# Fitting a minibinder to bacteriohemerythrin

A phenylalanine juts from a helix of bacteriohemerythrin, with two isoleucines nearby and charged side chains around the rim. This patch is the target site for a 67-residue minibinder built from three helices. All the structures and binding effects described here are computed, and would need confirming by experiment.

Target sequence: MFEMKPEYFTGIEQIDNEHKRLFEIANNLCELMKNDFISDKYDNICTAIQELKDYTRYHFSDEEAYMQSVRHKNIFSQKIEHDAFLRKIEELEISDIDENQKAVIFDMLNFLNDWLVHHILEKDKLIAEDK

Starting binder: MSREEAIRLVKEYLREMREEAEDPIEDIAEEIEEIRKLLREDPGDEKIRFFLEYLEEAYRELKREAQ

Structure prediction before any mutation:
Amino acid sequence: MFEMKPEYFTGIEQIDNEHKRLFEIANNLCELMKNDFISDKYDNICTAIQELKDYTRYHFSDEEAYMQSVRHKNIFSQKIEHDAFLRKIEELEISDIDENQKAVIFDMLNFLNDWLVHHILEKDKLIAEDK
Amino acid sequence: MSREEAIRLVKEYLREMREEAEDPIEDIAEEIEEIRKLLREDPGDEKIRFFLEYLEEAYRELKREAQ
Repeated sequence: MFEMKPEYFTGIEQIDNEHKRLFEIANNLCELMKNDFISDKYDNICTAIQELKDYTRYHFSDEEAYMQSVRHKNIFSQKIEHDAFLRKIEELEISDIDENQKAVIFDMLNFLNDWLVHHILEKDKLIAEDK
Repeated sequence: MSREEAIRLVKEYLREMREEAEDPIEDIAEEIEEIRKLLREDPGDEKIRFFLEYLEEAYRELKREAQ
């Protein structure tokens, strides 16, 4: 889950680096959820959730700024999809660390992975211009 | 996104399309169609609907100016 594969590269180094970082942050959250031996686990998970939310907002804002700078015609449909994803990721939270909460968070992370991969392959790769 | 911010973004988009795009009427029409697809997937989203209505009005004005 959240693996940066060769077919996900857009060819825009800035965007590709941000996609890598986003996947890295999401994977860190996944690993924290699995590890029962971390001291202050609840605080670490809360921090990782907040980092994922913050970096997602940053990445979408930066990607939109890039699209605007190159006058990409699909900037508004992209903003609409980004807003929909942000609304979904805002649902990600933890109130306690038990097996039910853990399963809910992993189900959300699976959904986010599928959404991100689909969005990159269907939309973000169209931003690229090698002319 | 607030209604006021959406209006500002559409105005900026139209200005940039007029200045830079080779065929702004066609490019804006394509974007309108993409947004219509998104609205069909989420027909209750009033923010998408408002945004589409404003963009469609701007598109009609651009076509009139080309006459």

That phenylalanine is the target's Phe76, and its neighbours are Ile75 and Ile80. Every swap is in the binder, and any residue numbered 68 or higher belongs to the target. Each mutant is built on, and compared with, the baseline: the best design so far.

## 1. Positions 1, 13 and 27

The binder's Met1 grazes target Asp83, and Asp27 rests against Lys73. Tyr13 touches Lys73, Ile75 and Phe76 and hydrogen-bonds to the Lys73 backbone. Does swapping methionine 1 to lysine, tyrosine 13 to glutamate and aspartate 27 to glutamine weaken or strengthen the grip?

It weakens the predicted grip greatly, leaving no reliable pose. Putting a charge beside the hydrophobic patch may be costly, but the three effects cannot be separated.

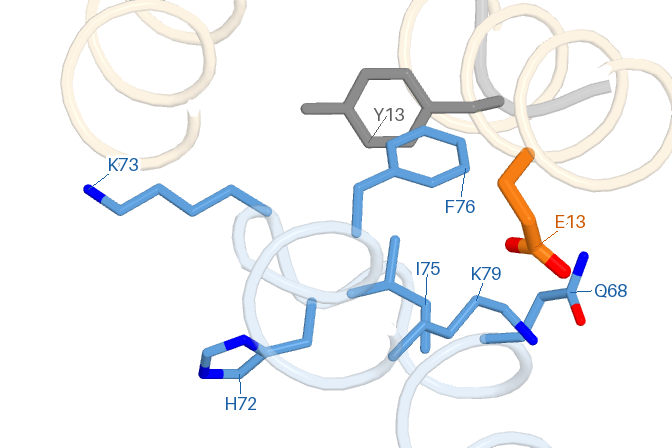
Tyrosine 13 to glutamate near target Lys73, Ile75 and Phe76, with the old side chain gray, the new one orange and target residues blue. Here and below, any dashes link polar atoms that lie close in one sampled model; some don't hold up in repeat predictions, and the text doesn't count them.

## 2. Position 16

The binder's Glu16 only just reaches target Gln68 and Arg71. How does glutamate 16 to tyrosine change affinity?

Predicted affinity stays about the same. The ring lies against Arg71, apparently for little net gain, and the starting design remains the baseline.

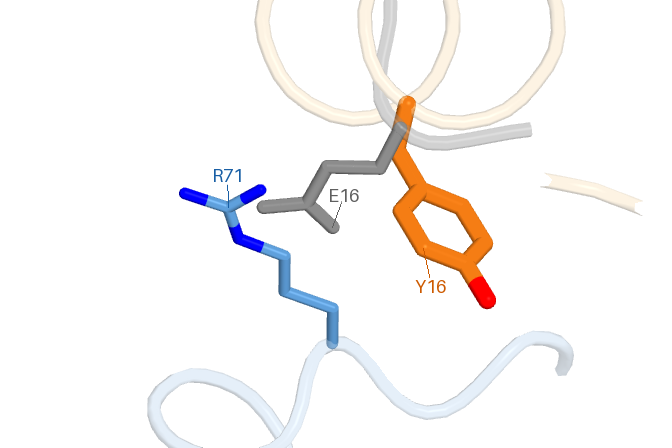
Glutamate 16 to tyrosine beside target Arg71.

## 3. Position 38

The binder's Leu38 sits against target Ser77, Ile80 and Glu81. Does leucine 38 to tyrosine do anything to binding at all?

Yes, it is predicted to weaken it. The mutant cannot be placed with confidence, so crowding by the longer side chain is only a guess. Leucine stays.

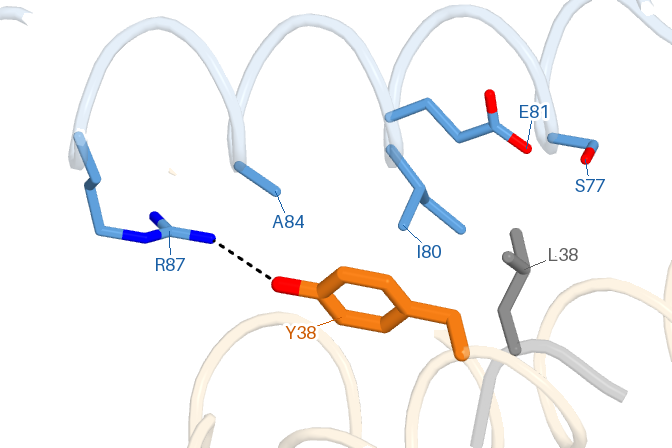
Leucine 38 to tyrosine near target Ser77, Ile80 and Glu81.

## 4. Position 47

Lys47, on the binder's third helix, makes no lasting contact with the target. Does lysine 47 to leucine make the association less stable?

No, the modelled association becomes more stable, and this mutant is the new baseline. Leu47 meets target Ile80 and Asp83, while binder Phe51 picks up Lys79. Leucine probably extends the hydrophobic cover over Ile80 in a way the flexible, charged lysine does not.

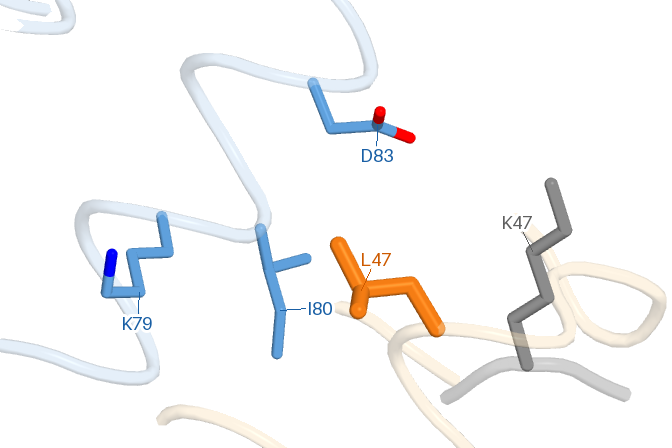
Lysine 47 to leucine with target Lys79, Ile80 and Asp83.

## 5. Position 13

The binder's Tyr13 spans target Lys73, Ile75 and Phe76, with its hydrogen bond to the Lys73 backbone. Does tyrosine 13 to asparagine loosen or tighten the grip?

It loosens the computed grip sharply and is set aside. Asn13 hydrogen-bonds to Gln68 and still touches Phe76, but seems too small to replace the ring here. The binder also loses Asp27's salt bridge to Lys73 and Leu47's contacts with Ile80 and Asp83.

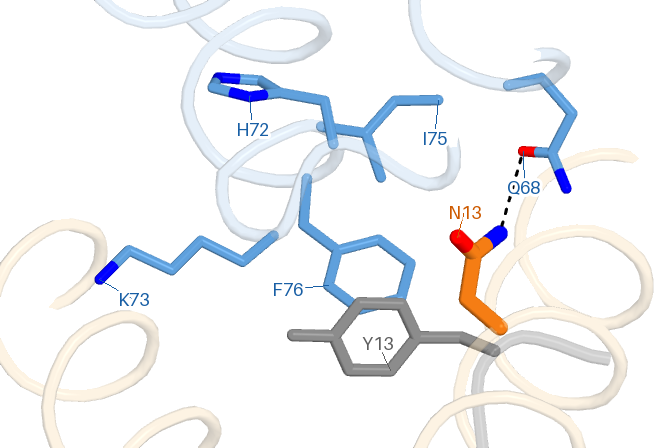
Tyrosine 13 to asparagine among target Gln68, Lys73, Ile75 and Phe76.

## 6. Position 48

The binder's Ile48 leans on target Ile80. What does isoleucine 48 to lysine do to affinity?

It lowers the expected affinity, so isoleucine stays. Lys48 still reaches Ile80, but a charged side chain is probably a poorer partner for it. Farther away, binder Tyr13 lets go of Lys73.

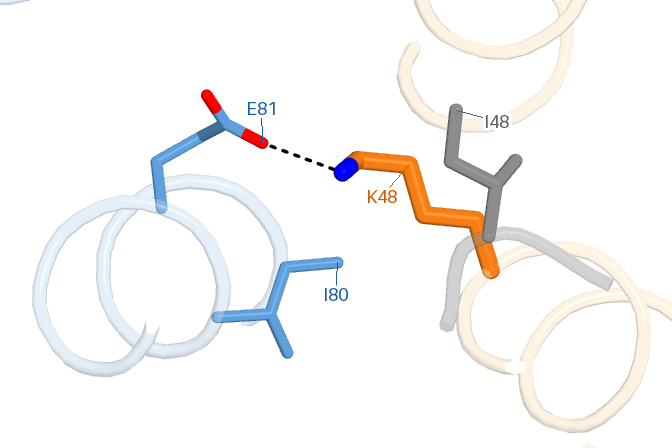
Isoleucine 48 to lysine beside target Ile80 and Glu81.

## 7. Positions 16, 45 and 55

In this baseline, binder Glu16 touches target Arg71 and Leu55 touches Phe76. Asp45 forms a salt bridge with Arg87, though it also sits near the like-charged Asp83. Does swapping glutamate 16 to serine, aspartate 45 to serine and leucine 55 to methionine affect binding at all?

Yes, predicted binding weakens, and none is kept. Ser16 scarcely reaches Arg71, Ser45 has no stable partner, and Met55 stays on Phe76. The lost salt bridge is a plausible cause, but no mutant isolates it.

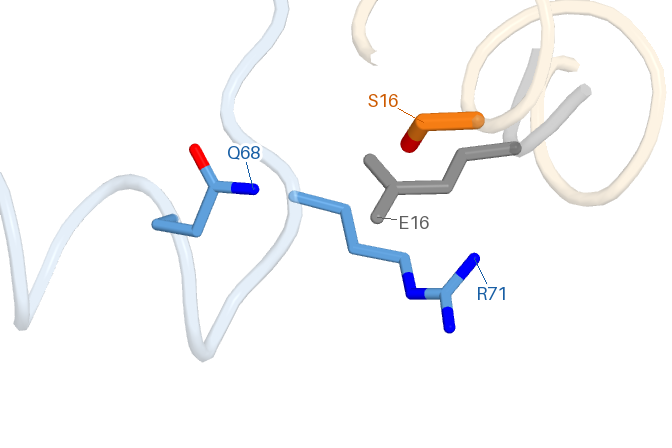
Glutamate 16 to serine near target Gln68 and Arg71.

## 8. Position 35

Ile35, on the binder's second helix, nestles against target Ser77 and Ile80. Does isoleucine 35 to tryptophan destabilize the association?

Yes, it is predicted to be far less stable, and no trustworthy pose emerges. The double ring probably needs more room than the facing helices allow. Isoleucine stays.

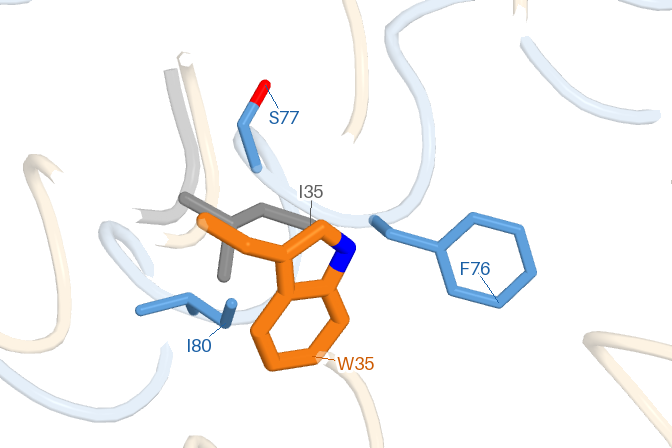
Isoleucine 35 to tryptophan with target Phe76, Ser77 and Ile80.

## 9. Position 9

Leu9, on the binder's first helix, touches target Phe76. Does leucine 9 to tryptophan weaken or strengthen the hold?

Neither: the modelled hold is essentially unchanged, and the baseline stands. Trp9 reaches Ile75, Phe76 and Lys79, and binder Met1 gains contacts with Lys79 and Asp83. However, Tyr13 loses Lys73 and Glu16 loses Arg71, so the gains and losses may cancel.

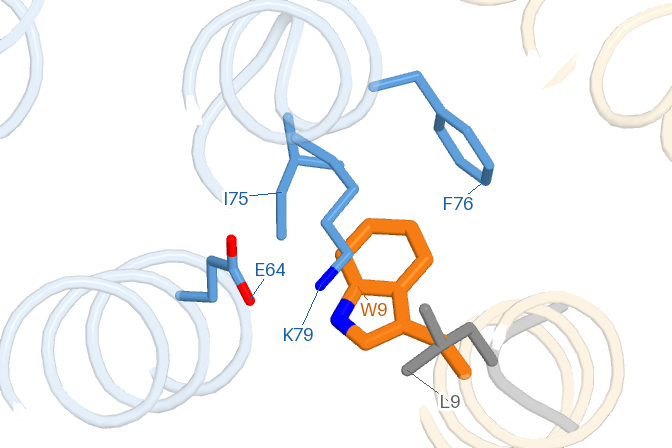
Leucine 9 to tryptophan near target Ile75, Phe76 and Lys79.

## 10. Position 13

The binder's Tyr13 both covers target Lys73, Ile75 and Phe76 and hydrogen-bonds to the Lys73 backbone. How does tyrosine 13 to phenylalanine, which removes only the hydroxyl, change affinity?

Predicted affinity falls, so tyrosine stays. Phe13 keeps the same neighbours but lacks the hydrogen bond, suggesting that the hydroxyl contributes in this setting. The drop is smaller than with asparagine, so the ring probably contributes too.

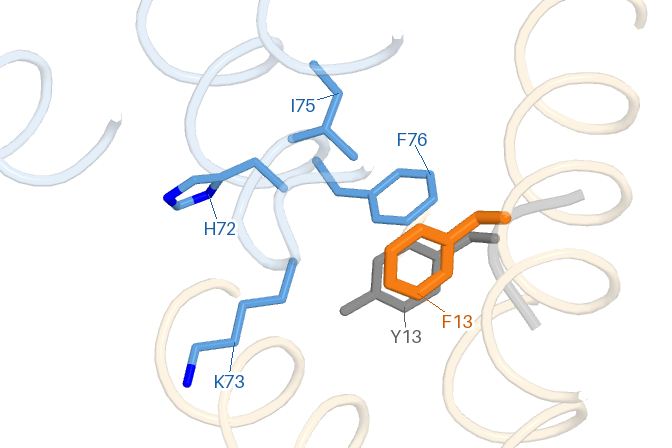
Tyrosine 13 to phenylalanine beside target Lys73, Ile75 and Phe76.

## 11. Positions 13, 16 and 47

Binder Tyr13 lies across target Lys73, Ile75 and Phe76, Glu16 meets Arg71, and Leu47 meets Ile80 and Asp83. Does swapping tyrosine 13 to asparagine, glutamate 16 to tyrosine and leucine 47 to histidine make any difference to binding?

Yes, computed binding strengthens, and all three enter the baseline. Asn13 touches Ile75 and Phe76, Tyr16 lies against Arg71, and His47 meets Arg87. Elsewhere, binder Met17 reaches Phe76, while Met1 touches Lys79 and hydrogen-bonds through its backbone to Asp83.

Alone, on earlier baselines, Asn13 fares far worse and Tyr16 is neutral. Together the swaps may let the binder settle differently, which could outweigh the salt bridges it loses to Lys73 and Arg87. No single swap can take the credit.

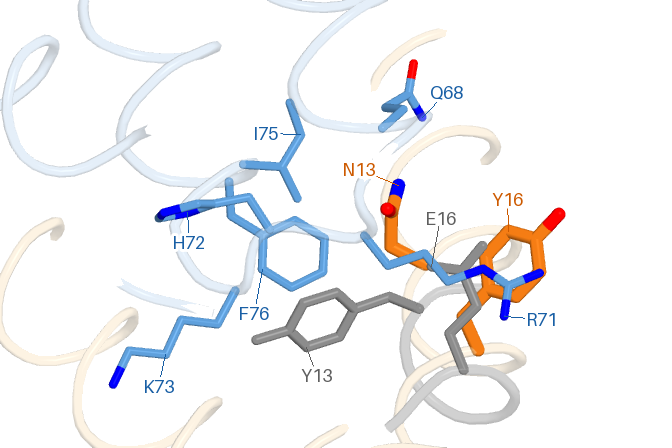
Tyrosine 13 to asparagine and glutamate 16 to tyrosine near target Arg71, Ile75 and Phe76.

## 12. Position 27

The binder's Asp27 rests against target Lys73. Does aspartate 27 to arginine make the complex less stable?

Yes, much less stable in the prediction, so aspartate stays. Arg27 still touches Lys73, bringing together positive charges that probably repel. Binder Val10 also slips off Phe76, and Glu31 sits less closely against Ser77.

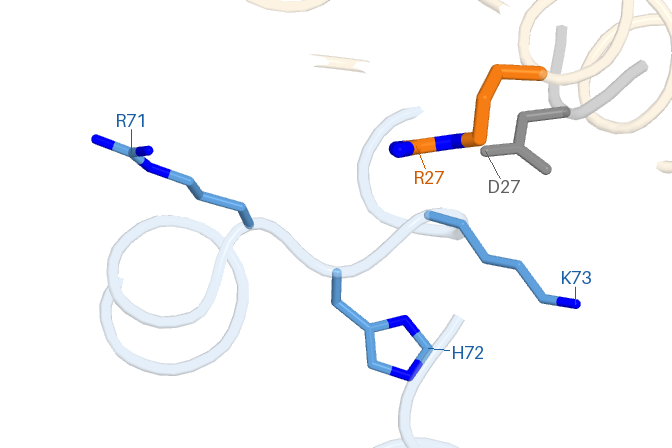
Aspartate 27 to arginine with target Arg71, His72 and Lys73.

## 13. Position 47

The binder's His47 lies against target Arg87. Does histidine 47 to asparagine weaken or strengthen the grip?

It weakens the predicted grip greatly, and histidine is retained. Asn47 finds no lasting partner, just like the original lysine. This position seems to favor a side chain that settles against the target, as leucine and histidine each do.

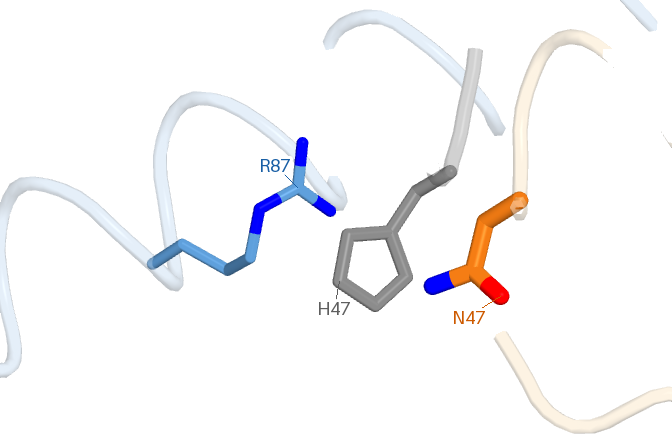
Histidine 47 to asparagine near target Arg87.

## 14. Positions 1, 16 and 35

Binder Met1 touches target Lys79 and Asp83, Tyr16 touches Arg71, and Ile35 touches Ser77 and Ile80. How does swapping methionine 1 to tryptophan, tyrosine 16 to tryptophan and isoleucine 35 to leucine change affinity?

It lowers the computed affinity, and the baseline holds. Both tryptophans keep their predecessors' partners, but Leu35 trades Ile80 for Phe76. The binder's Asn13 loses Ile75, Met17 loses Phe76 and His47 loses Arg87. These losses may explain the drop, though they cannot be pinned on one swap.

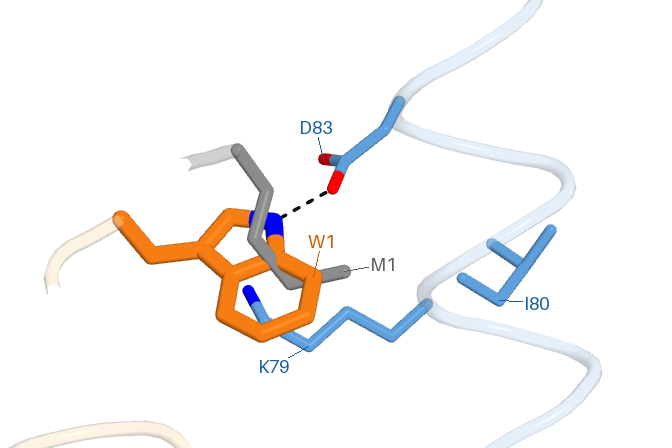
Methionine 1 to tryptophan beside target Lys79, Ile80 and Asp83.

## 15. Position 31

The binder's Glu31 tucks against target Lys73, Asn74, Phe76 and Ser77. It hydrogen-bonds to the backbone of Phe76 and Ser77 and to the Ser77 side chain. Does glutamate 31 to tyrosine make the association less stable?

Yes, predicted stability falls steeply, with no dependable pose, so glutamate stays. A carboxylate suits the exposed backbone NH groups at the start of a helix, and a bulky, neutral tyrosine probably cannot reproduce that arrangement.

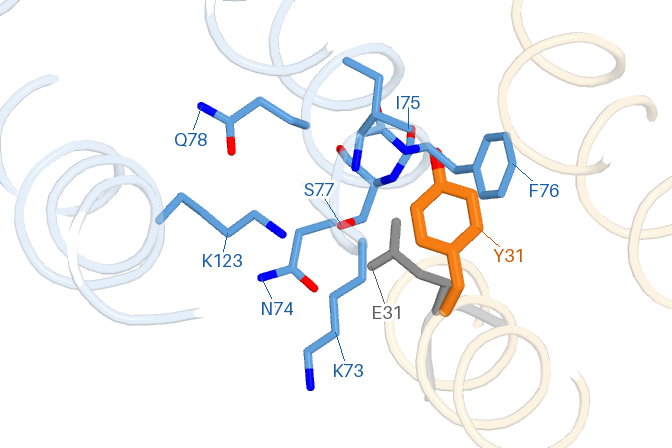
Glutamate 31 to tyrosine among target Lys73, Asn74, Phe76 and Ser77.

## 16. Position 9

The binder's Leu9 now touches target Phe76 and Lys79. Does leucine 9 to phenylalanine loosen or tighten the hold?

It tightens the modelled hold and joins the baseline. Phe9 keeps both partners and adds Ile75. Binder Ile35 gains Phe76, although Leu38 loses Ile80. Tryptophan reaches the same residues from position 9 without benefit, so the smaller ring may fit with less disturbance, but the two swaps are made on different baselines.

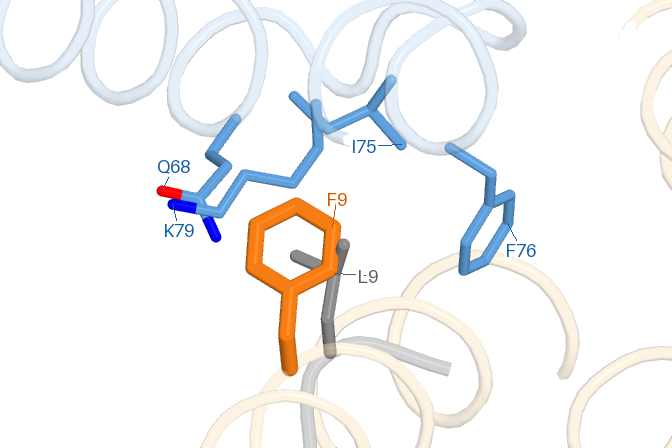
Leucine 9 to phenylalanine with target Ile75, Phe76 and Lys79.

## 17. Position 38

The binder's Leu38 now touches only target Glu81. Does leucine 38 to histidine do anything to binding?

Not really: it is predicted to be neutral, and leucine stays. His38 touches Ile80 and Glu81 and hydrogen-bonds to Glu81. The cost of pulling polar groups away from water may offset the new bond.

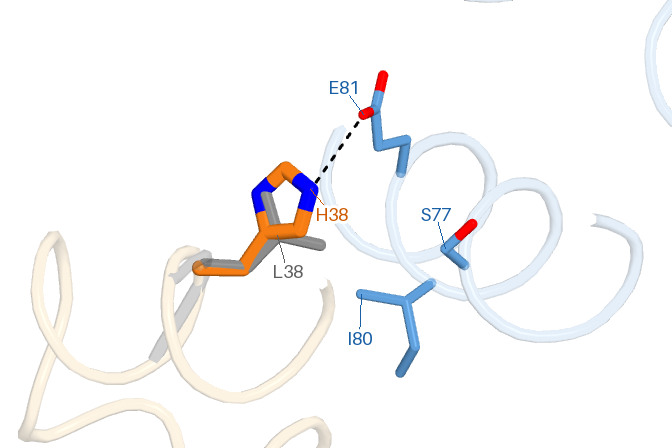
Leucine 38 to histidine near target Ser77, Ile80 and Glu81.

## What this target wants

The best design overall is mutant 16, predicted to bind far better than the start. It differs from the start at Phe9, Asn13, Tyr16 and His47.

Its sequence: MSREEAIRFVKENLRYMREEAEDPIEDIAEEIEEIRKLLREDPGDEHIRFFLEYLEEAYRELKREAQ

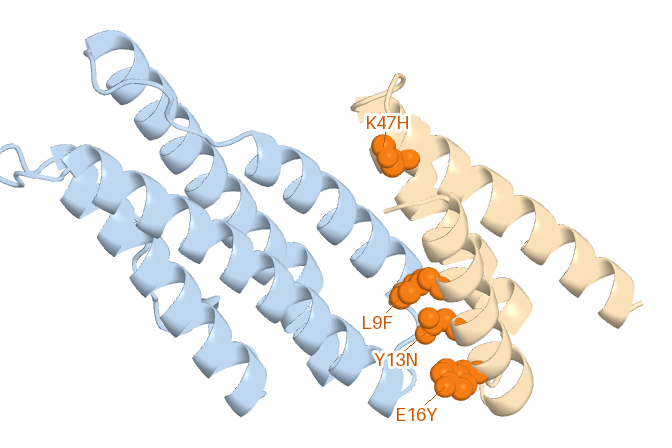
The final complex, with the target pale blue, the binder pale orange and the side chains that differ from the start as orange spheres.

The predictions favor hydrophobic cover over the target's Ile75, Phe76 and Ile80. The binder supplies it with an aromatic ring at position 9 and branched, nonpolar side chains at 35 and 48, alongside Val10, Met17, Phe51 and Leu55. Next to this patch, they favor a glutamate at binder position 31, hydrogen-bonded to the target's backbone.

At the rim, the favored binder sets acids against the target's bases: Glu20 at Arg71, Asp27 and Glu30 at Lys73, and Asp45 at Arg87. Position 47 does best with a side chain that rests on the target, such as leucine or histidine. Position 13 depends on its company: tyrosine leads among single swaps, and asparagine is favored only in the combination with Tyr16 and His47.

The predictions argue against positive charge at binder positions 27 and 48, tyrosine at 31 or 38, tryptophan at 35 and asparagine at 47. They also favor judging a swap across the whole interface, since a new contact often brings no gain in predicted binding.